The binder covered a largely hydrophobic patch on a DUF4911 domain-containing protein from Veillonellaceae, a surface formed by two helices and their adjoining loops and edged with charged residues.

Target sequence: MLFEEYVYFQVEPSQMTLVNRITEGFDHMGVLTALNGRKGTACLRTTADTAAEARQLLRDLPIDVRFLTYAEALRESE

The starting binder was a nanobody (VHH): QVQLVESGGGLVQPGGSLRLSCAASRSISSFGMLGWYRQAPGKERESVASHFRGDIIVYADSVKGRFTISRDNAKNTVYLQMNSLKPEDTAVYYCTTLDSRGSSTSWGQGTQVTVSS

Computed backbone of the complex, before any changes:
Amino acid sequence: MLFEEYVYFQVEPSQMTLVNRITEGFDHMGVLTALNGRKGTACLRTTADTAAEARQLLRDLPIDVRFLTYAEALRESE
Amino acid sequence: QVQLVESGGGLVQPGGSLRLSCAASRSISSFGMLGWYRQAPGKERESVASHFRGDIIVYADSVKGRFTISRDNAKNTVYLQMNSLKPEDTAVYYCTTLDSRGSSTSWGQGTQVTVSS
């Protein structure tokens, strides 16, 4: 089930594994779930309390990350 | 709180090398990320090299093969070895950290690198 409090984003599909490995190294960042591997659509399964920190981490990565709204994420996951 | 002090910048000719150091005021072994960023005049700050927990290292495409990030936990120091320097590398270089929760801990004053004839 996809909740609105998760952090939704897209990366180049080839970078999905790298992003997953990076996020696994941080405490309480949430589990990364691939929503559409072909499009590079994923989420971090955050809580309301951790979502802001997760967004900041993704924004600070040397990787092009496009954040999605909940509605966009549902469309991009097909 | 962690304090970070960058050093090692200077004026160098194109093709030259510099080694930047970032001394931390406490242990760096538990941080989630140790990184180097740079900011050129009139540009936004950009990531150059990041050393994540688990020995995951990511470089900006513009520096791959020329720059190497490394760490010395015993000295609480992060290094950036910069080879084959180009005028485009001219910037103030900053060291930063993210703690284990991904929160930024500190930024130093930066160290100027100037690459010109």
């Amino acid at each position: 089930m996809l909740f609105e409090e998760y952090v939704y984003f897209q990366v180049e599909p080839s970078q999905m594994t790298l992003v997953n490995r990076i996020t696994e190294g941080f405490d309480h960042m949430g589990v990364l779930t691939a929503l559409n591997g072909r499009k590079g659509t994923a989420c971090l399964r955050t809580t309301a309390d951790t979502a802001a920190e997760a967004r900041q981490l993704l924004r600070d990565l040397p990787i092009d990350v496009r954040f999605l709204t909940y509605a966009e994420a549902l469309r991009e996951s097909e | 709180q962690v304090q970070l002090v960058e050093s090692g910048g200077g004026l160098v000719q194109p093709g030259g090398s510099l080694r930047l150091s970032c001394a931390a005021s406490r242990s760096i072994s538990s941080f989630g990320m140790l990184g180097w960023y740079r900011q050129a005049p009139g540009k936004e700050r950009e990531s150059v090299a990041s050393h994540f927990r688990g020995d995951i290292i990511v470089y900006a495409d513009s520096v791959k093969g020329r720059f190497t990030i490394s760490r010395d936990n015993a000295k609480n120091t992060v290094y950036l070895q910069m080879n084959s320097l180009k005028p485009e590398d001219t910037a103030v270089y900053y060291c930063t950290t993210l703690d284990s929760r991904g929160s930024s801990t500190s930024w130093g004053q930066g160290t100027q690198v100037t690459v010109s004839s």

Numbering is sequential along each chain rather than by an antibody scheme, and mutations always refer to the binder. Initially, CDR2 lay against target L18, R21, I22, G25, F26, L61 and P62, CDR3 reached target F26, D27, H28 and E53, and framework Y37 hydrogen-bonded to the backbone of target D60. All structures, and all verdicts on whether binding rose, fell or held, came from computation rather than measurement. Each variant was built on the best design so far, the incumbent, and compared with it.

## Variant 1: S50D, L98R, R101Q

S50D in CDR2, with L98R and R101Q in CDR3, was predicted to be strongly deleterious. No reliable pose emerged. Charges had been placed beside target P62 and F26, both nonpolar, and glutamine could not reproduce R101's salt bridge to target E53. Any of these could have contributed.

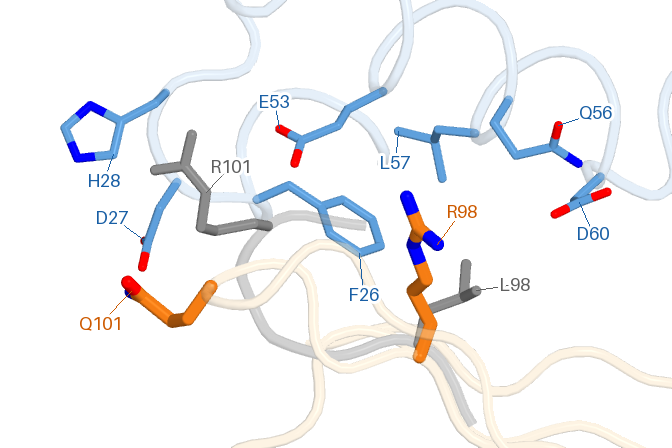
L98R and R101Q overlaid on the earlier pose near target F26, E53 and D60, with old side chains gray, new ones orange and target residues blue. In every panel, a dashed line is a polar contact in that particular model; some don't hold up in repeat predictions, and the text doesn't count them.

## Variant 2: G54S, I56P, R101K

Combining G54S and I56P in CDR2 with R101K in CDR3 underperformed badly in silico. The pose changed, and neither S54 nor P56 kept a steady contact, whereas I56 had rested on target R21 and I22. Lysine preserved the charge at 101 but lost the salt bridge, only grazing target F26 and H28.

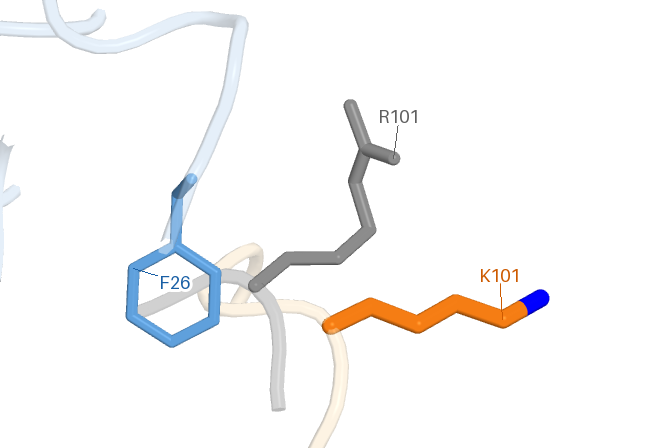
R101K beside target F26, with the old binder overlaid on the new pose.

## Variant 3: F52W, R101P

F52W in CDR2 and R101P in CDR3 were together predicted to be neutral. The larger tryptophan kept target I22, F26 and L61 and added D60 and P62. Proline exchanged the salt bridge for packing against target F26, M29 and E53. Losses elsewhere, including two bonds to target D27 and L98's contact with target F26, perhaps offset these gains. The starting design remained the incumbent.

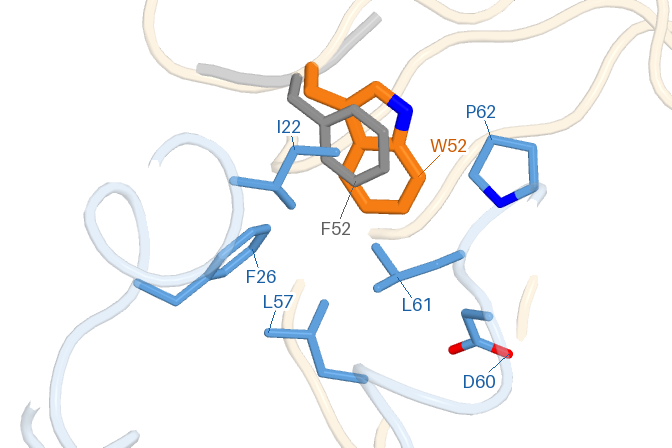
F52W among target I22, F26, L57, D60, L61 and P62.

## Variant 4: M33W, S100R

The pairing of M33W in CDR1 and S100R in CDR3 was predicted to be very harmful. Where methionine had skimmed target F26, tryptophan packed against it and target D60. R100 replaced serine's side-chain hydrogen bond to target D27 with a salt bridge, but binder R53 lost its own bridge there and its packing on target G25. This exchange hardly explained so large a drop.

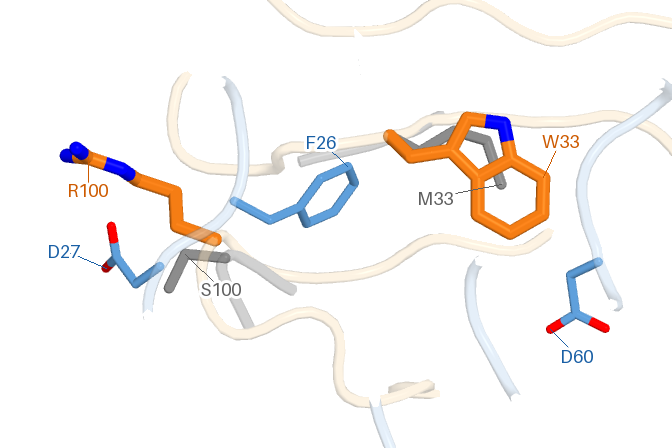
S100R and M33W near target F26, D27 and D60.

## Variant 5: F52W, L98Y, R101P

F52W and R101P returned with L98Y in CDR3, and the trio outperformed the incumbent in silico. Leucine had touched target F26, whereas tyrosine packed against target D60 and hydrogen-bonded to it. W52 and P101 both reached target L57, while binder R53 and S100 lost their bonds to target D27.

Only L98Y separated this design from variant 3, so it earned the credit in this background, probably by offering an aspartate both a packing surface and a hydroxyl donor. All three mutations were carried forward.

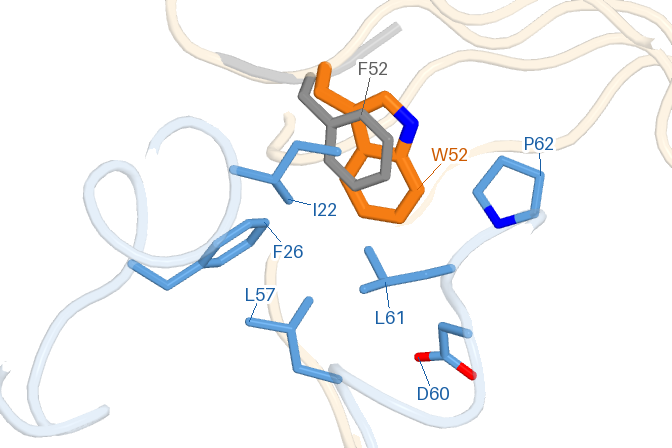
F52W with target I22, F26, L57, D60, L61 and P62.

## Variant 6: R53W, Y98V

R53W in CDR2 plus Y98V in CDR3 was predicted to be highly deleterious. The complex could not be modelled with confidence. Arginine had hydrogen-bonded to the backbone of target G25, a role that rigid tryptophan might not fill, and valine had no hydroxyl for target D60.

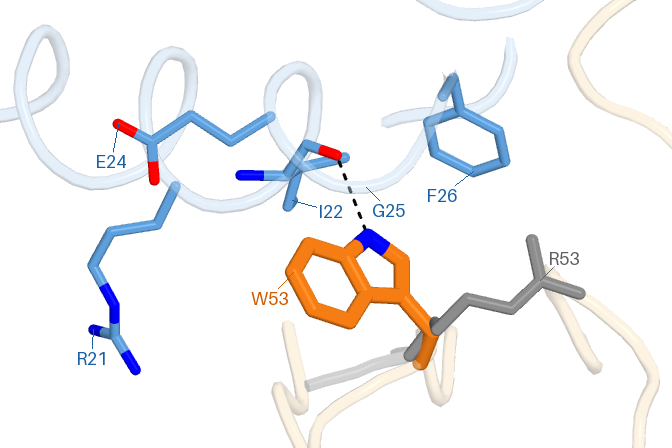
R53W near target R21, G25 and F26.

## Variant 7: G32I, S50I

Two isoleucines, G32I in CDR1 and S50I in CDR2, underperformed by a wide margin in silico. The original small residues had only brushed target F26 and P62, respectively. No dependable pose remained, suggesting that branched side chains crowded the interface or disturbed the loops.

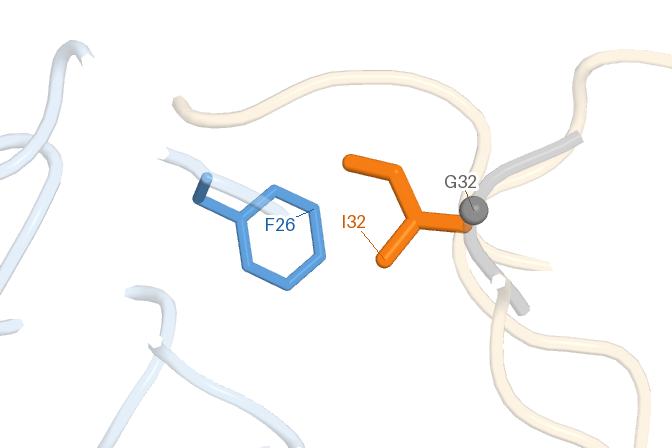
G32I beside target F26.

## Variant 8: R53F, Y98T

R53F with Y98T was predicted to be severely harmful. Phenylalanine could not make arginine's hydrogen bond to target G25, and the short threonine made no steady contact. Binder M33, Y37 and S47 gained contacts with target D60, apparently without compensating, while P101 lost target E53 and Q56.

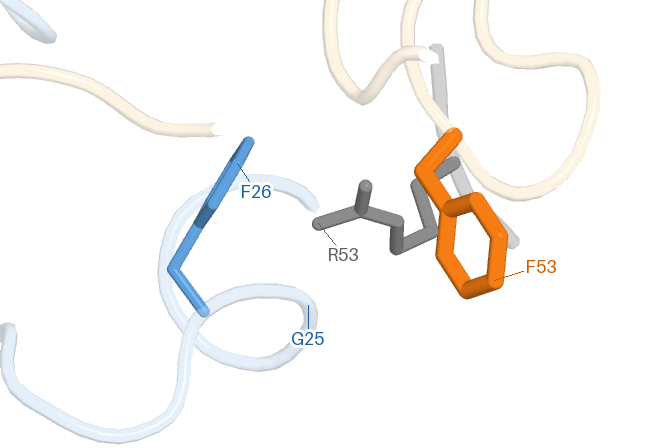
R53F next to target G25 and F26.

## Variant 9: G32Y, I56F, P101M

One mutation in each CDR, G32Y, I56F and P101M, was predicted to be strongly deleterious overall. No credible pose was found. Bulk at 32, beside target F26, may have been unwelcome, as may losing the proline that lay against target F26 and L57. The phenylalanine, replacing a contact with target R21 and I22, could not be judged separately.

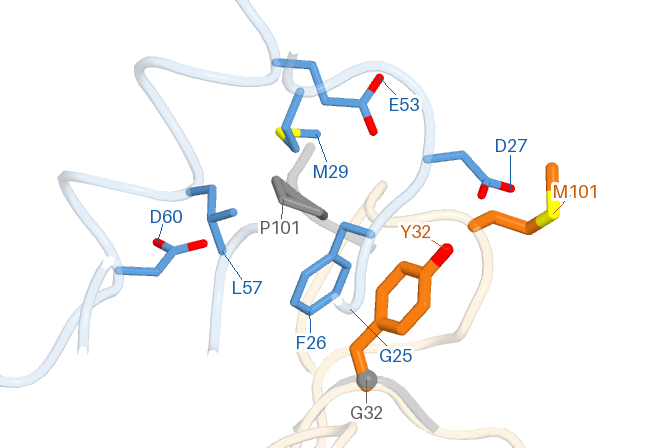
P101M and G32Y overlaid on the earlier pose near target F26, E53 and L57.

## Variant 10: Y98K, P101Y

The CDR3 mutations Y98K and P101Y were jointly predicted to be harmless, though no improvement. Lysine replaced tyrosine's hydrogen bond to target D60 with a salt bridge and laid its aliphatic stem against target F26 and L57. Y101 left proline's site for target D27 and H28, and binder S100 regained its bonds to target D27. Variant 5 remained the incumbent, but target D60 appeared to accept another kind of partner.

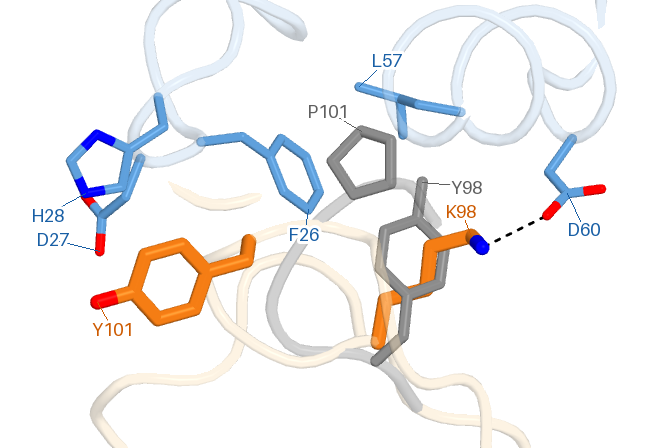
P101Y and Y98K near target F26, D27, H28 and D60, with the old binder overlaid on the new pose.

## Variant 11: I56Y, V58L

I56Y and V58L, both in CDR2, were predicted to be beneficial together. Tyrosine retained target R21 and I22 and added L18. Leucine retained target L18 and P62 and added I22 and I63. Framework Y37 and S47 also gained hydrogen bonds to target D60. Fuller coverage of the hydrophobic patch was a plausible cause, and both mutations entered the incumbent.

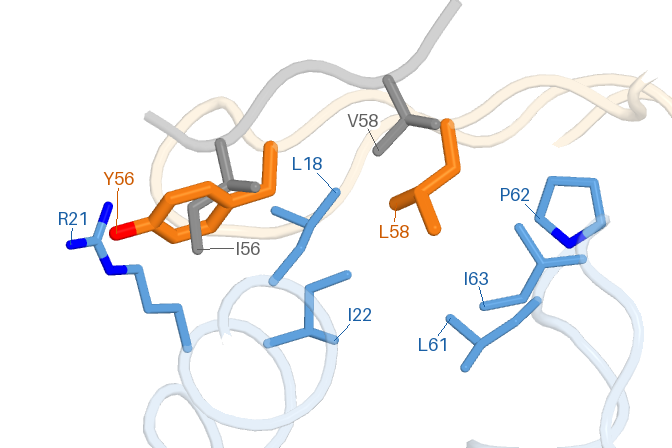
V58L and I56Y with target L18, R21, I22, P62 and I63.

## Variant 12: L58V, G102P

Reverting position 58 with L58V while adding G102P in CDR3 outperformed the incumbent in silico. Valine gave up target I22 and I63, so leucine's extra reach seemed dispensable. At 102, glycine's backbone hydrogen bond to target Q56 gave way to proline packing on that residue. Consecutive prolines may have stiffened the loop in a useful shape, although neither mutation was tested alone. Both were kept.

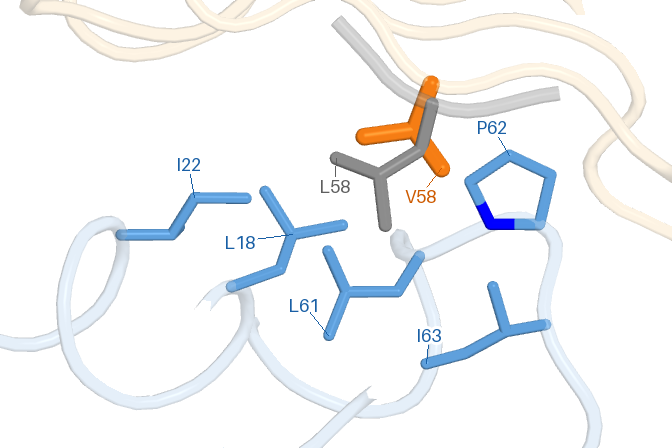
L58V near target L18, I22, P62 and I63.

## Variant 13: M33R, P101R

M33R in CDR1 and P101R in CDR3 were predicted to be very harmful as a pair. No reliable pose resulted. M33 had packed on target D60, and P101 on target F26, M29, E53 and L57. Despite the nearby acids, long charged side chains may have fitted this arrangement poorly.

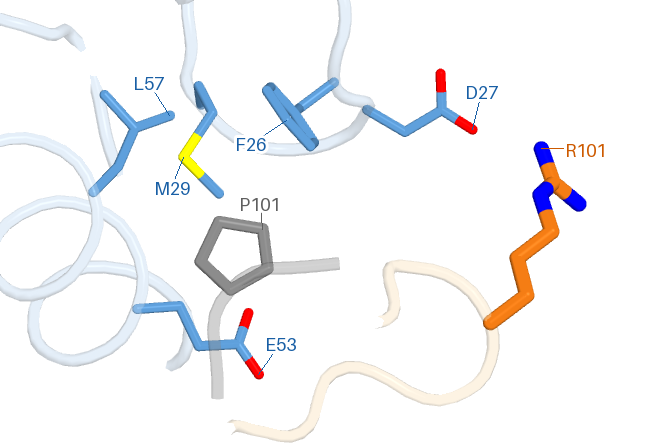
P101R overlaid on the earlier pose near target F26, M29, E53 and L57.

## Variant 14: Y59R, S100D

With Y59R in CDR2 and S100D in CDR3, the design underperformed heavily in silico. Both positions stayed peripheral, grazing target P62 and F26, respectively. Binder P102 and T105, however, lost their contacts with target Q56, hinting at an indirect effect on CDR3.

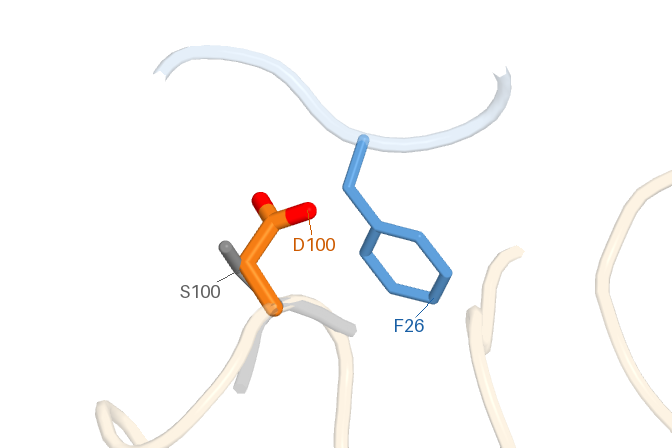
S100D beside target F26.

## Variant 15: Y98L, P102G

Restoring two original CDR3 residues through Y98L and P102G was predicted to be strongly deleterious. Leucine still packed on target D60 but could not hydrogen-bond to it, and binder M33 and Y37 lost their hold on that aspartate. Glycine scarcely reached target Q56. The result agreed with variants 5 and 12 without separating the two positions.

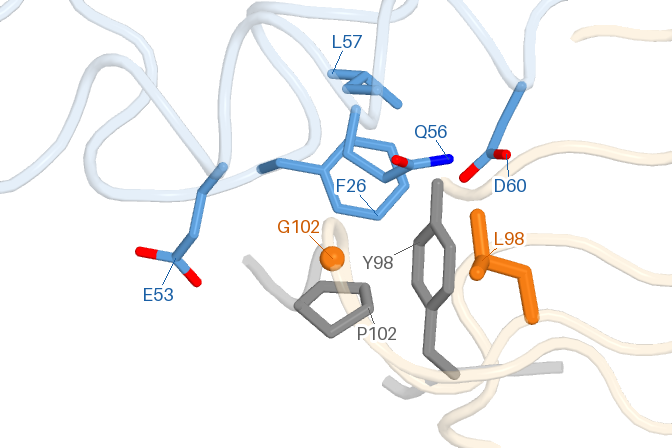
Y98L and P102G near target F26, Q56, L57 and D60.

## Variant 16: G32T, W52T, Y98W

G32T, W52T and Y98W, spanning all three CDRs, were predicted to be highly harmful. The model produced no trustworthy pose. Threonine was probably too small to replace W52 across target I22, F26, L57, D60 and L61. The same variant also enlarged position 32 and removed Y98's hydroxyl, leaving the blame uncertain.

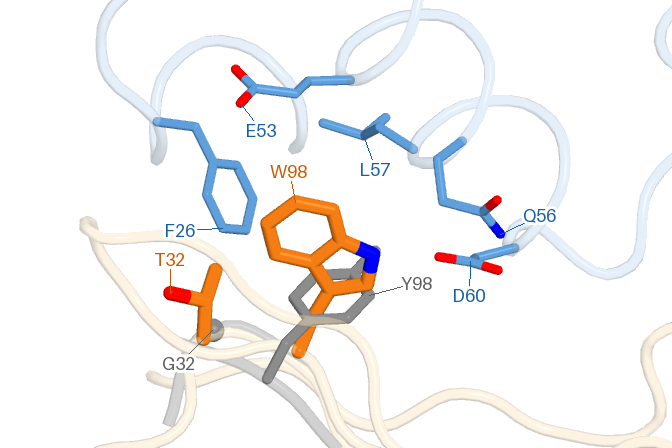
Y98W and G32T overlaid on the earlier pose near target F26, L57 and D60.

## Variant 17: Y98L, P101F

Y98L coupled with P101F fell far short of the incumbent in silico. No pose was convincing. The hydrogen bond from position 98 to target D60 became impossible, and a large ring replaced the compact proline near target F26 and L57. Variant 10 had tolerated an aromatic at 101, but with lysine at 98 to engage the aspartate.

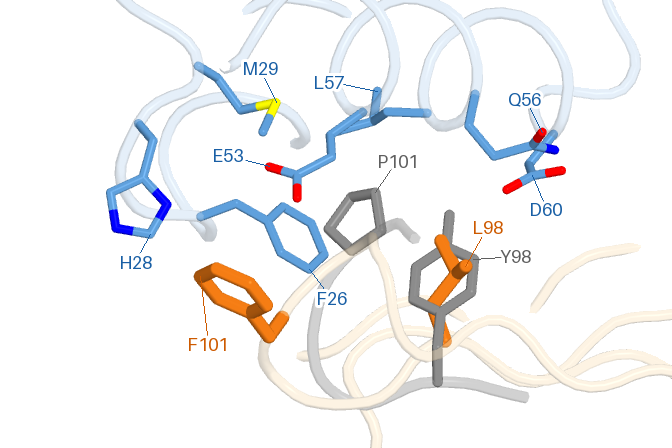
P101F and Y98L overlaid on the earlier pose near target F26, M29, L57 and D60.

## Variant 18: Y59N, P101M, S104T

Y59N in CDR2, with P101M and S104T in CDR3, was predicted to be severely deleterious. The binder could not be placed confidently. Y59 and S104 had only skimmed target P62 and Q56, so the loss of P101's packing and rigidity was the likeliest, though unproven, cause.

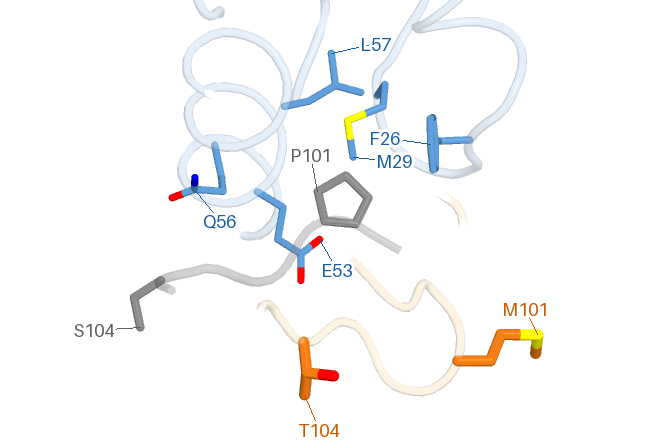
P101M and S104T overlaid on the earlier pose near target F26, E53, Q56 and L57.

## Variant 19: Y98G, S103G

Two CDR3 glycines, Y98G and S103G, were predicted to be very harmful. No dependable pose emerged. S103 had only brushed target A52 and E53, but removing tyrosine took away a partner of target D60, and both glycines may have loosened the loop.

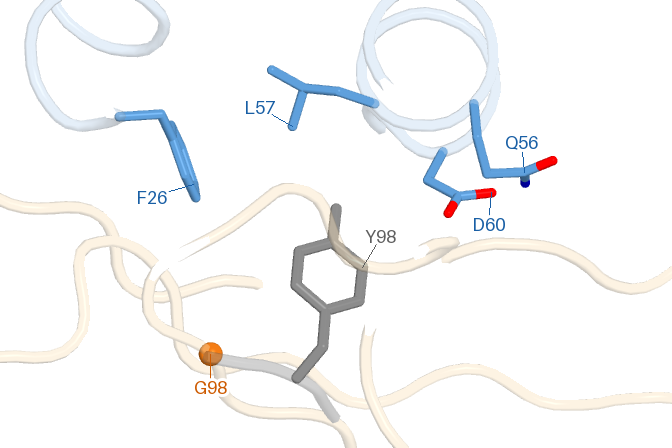
Y98G near target F26, Q56, L57 and D60.

## What the target wanted

Variant 12 was the best design overall, carrying F52W, I56Y, L98Y, R101P and G102P. It far outperformed the starting nanobody in silico, and its interface was predicted with confidence.

Final sequence: QVQLVESGGGLVQPGGSLRLSCAASRSISSFGMLGWYRQAPGKERESVASHWRGDYIVYADSVKGRFTISRDNAKNTVYLQMNSLKPEDTAVYYCTTYDSPPSSTSWGQGTQVTVSS

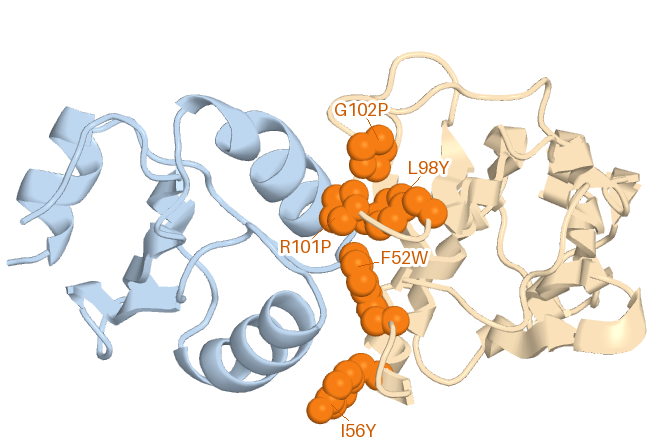
The final complex, with the target pale blue, the binder pale orange and side chains that differ from the start as orange spheres.

The predictions favored broad hydrophobic coverage from CDR2: tryptophan at 52 over target I22, F26, L57 and L61, tyrosine at 56 along target L18, R21 and I22, and a modest valine at 58 against target L18 and P62. Arginine at 53 supplied a hydrogen bond to the backbone of target G25.

They also favored surrounding target D60. Position 98 did best with a long side chain able to bond to it, either tyrosine or, alongside Y101, lysine, with binder M33, Y37 and S47 in support. Compact prolines suited 101, against target F26, M29, E53 and L57, and 102, against target Q56. Bonds to target D27 appeared dispensable.

Changes to avoid, though seen only in combinations, included enlarging 32, 33 or 50, shrinking 52, placing aromatics at 53, adding charge at 59 or 100, and leaving 98 unable to bond to target D60.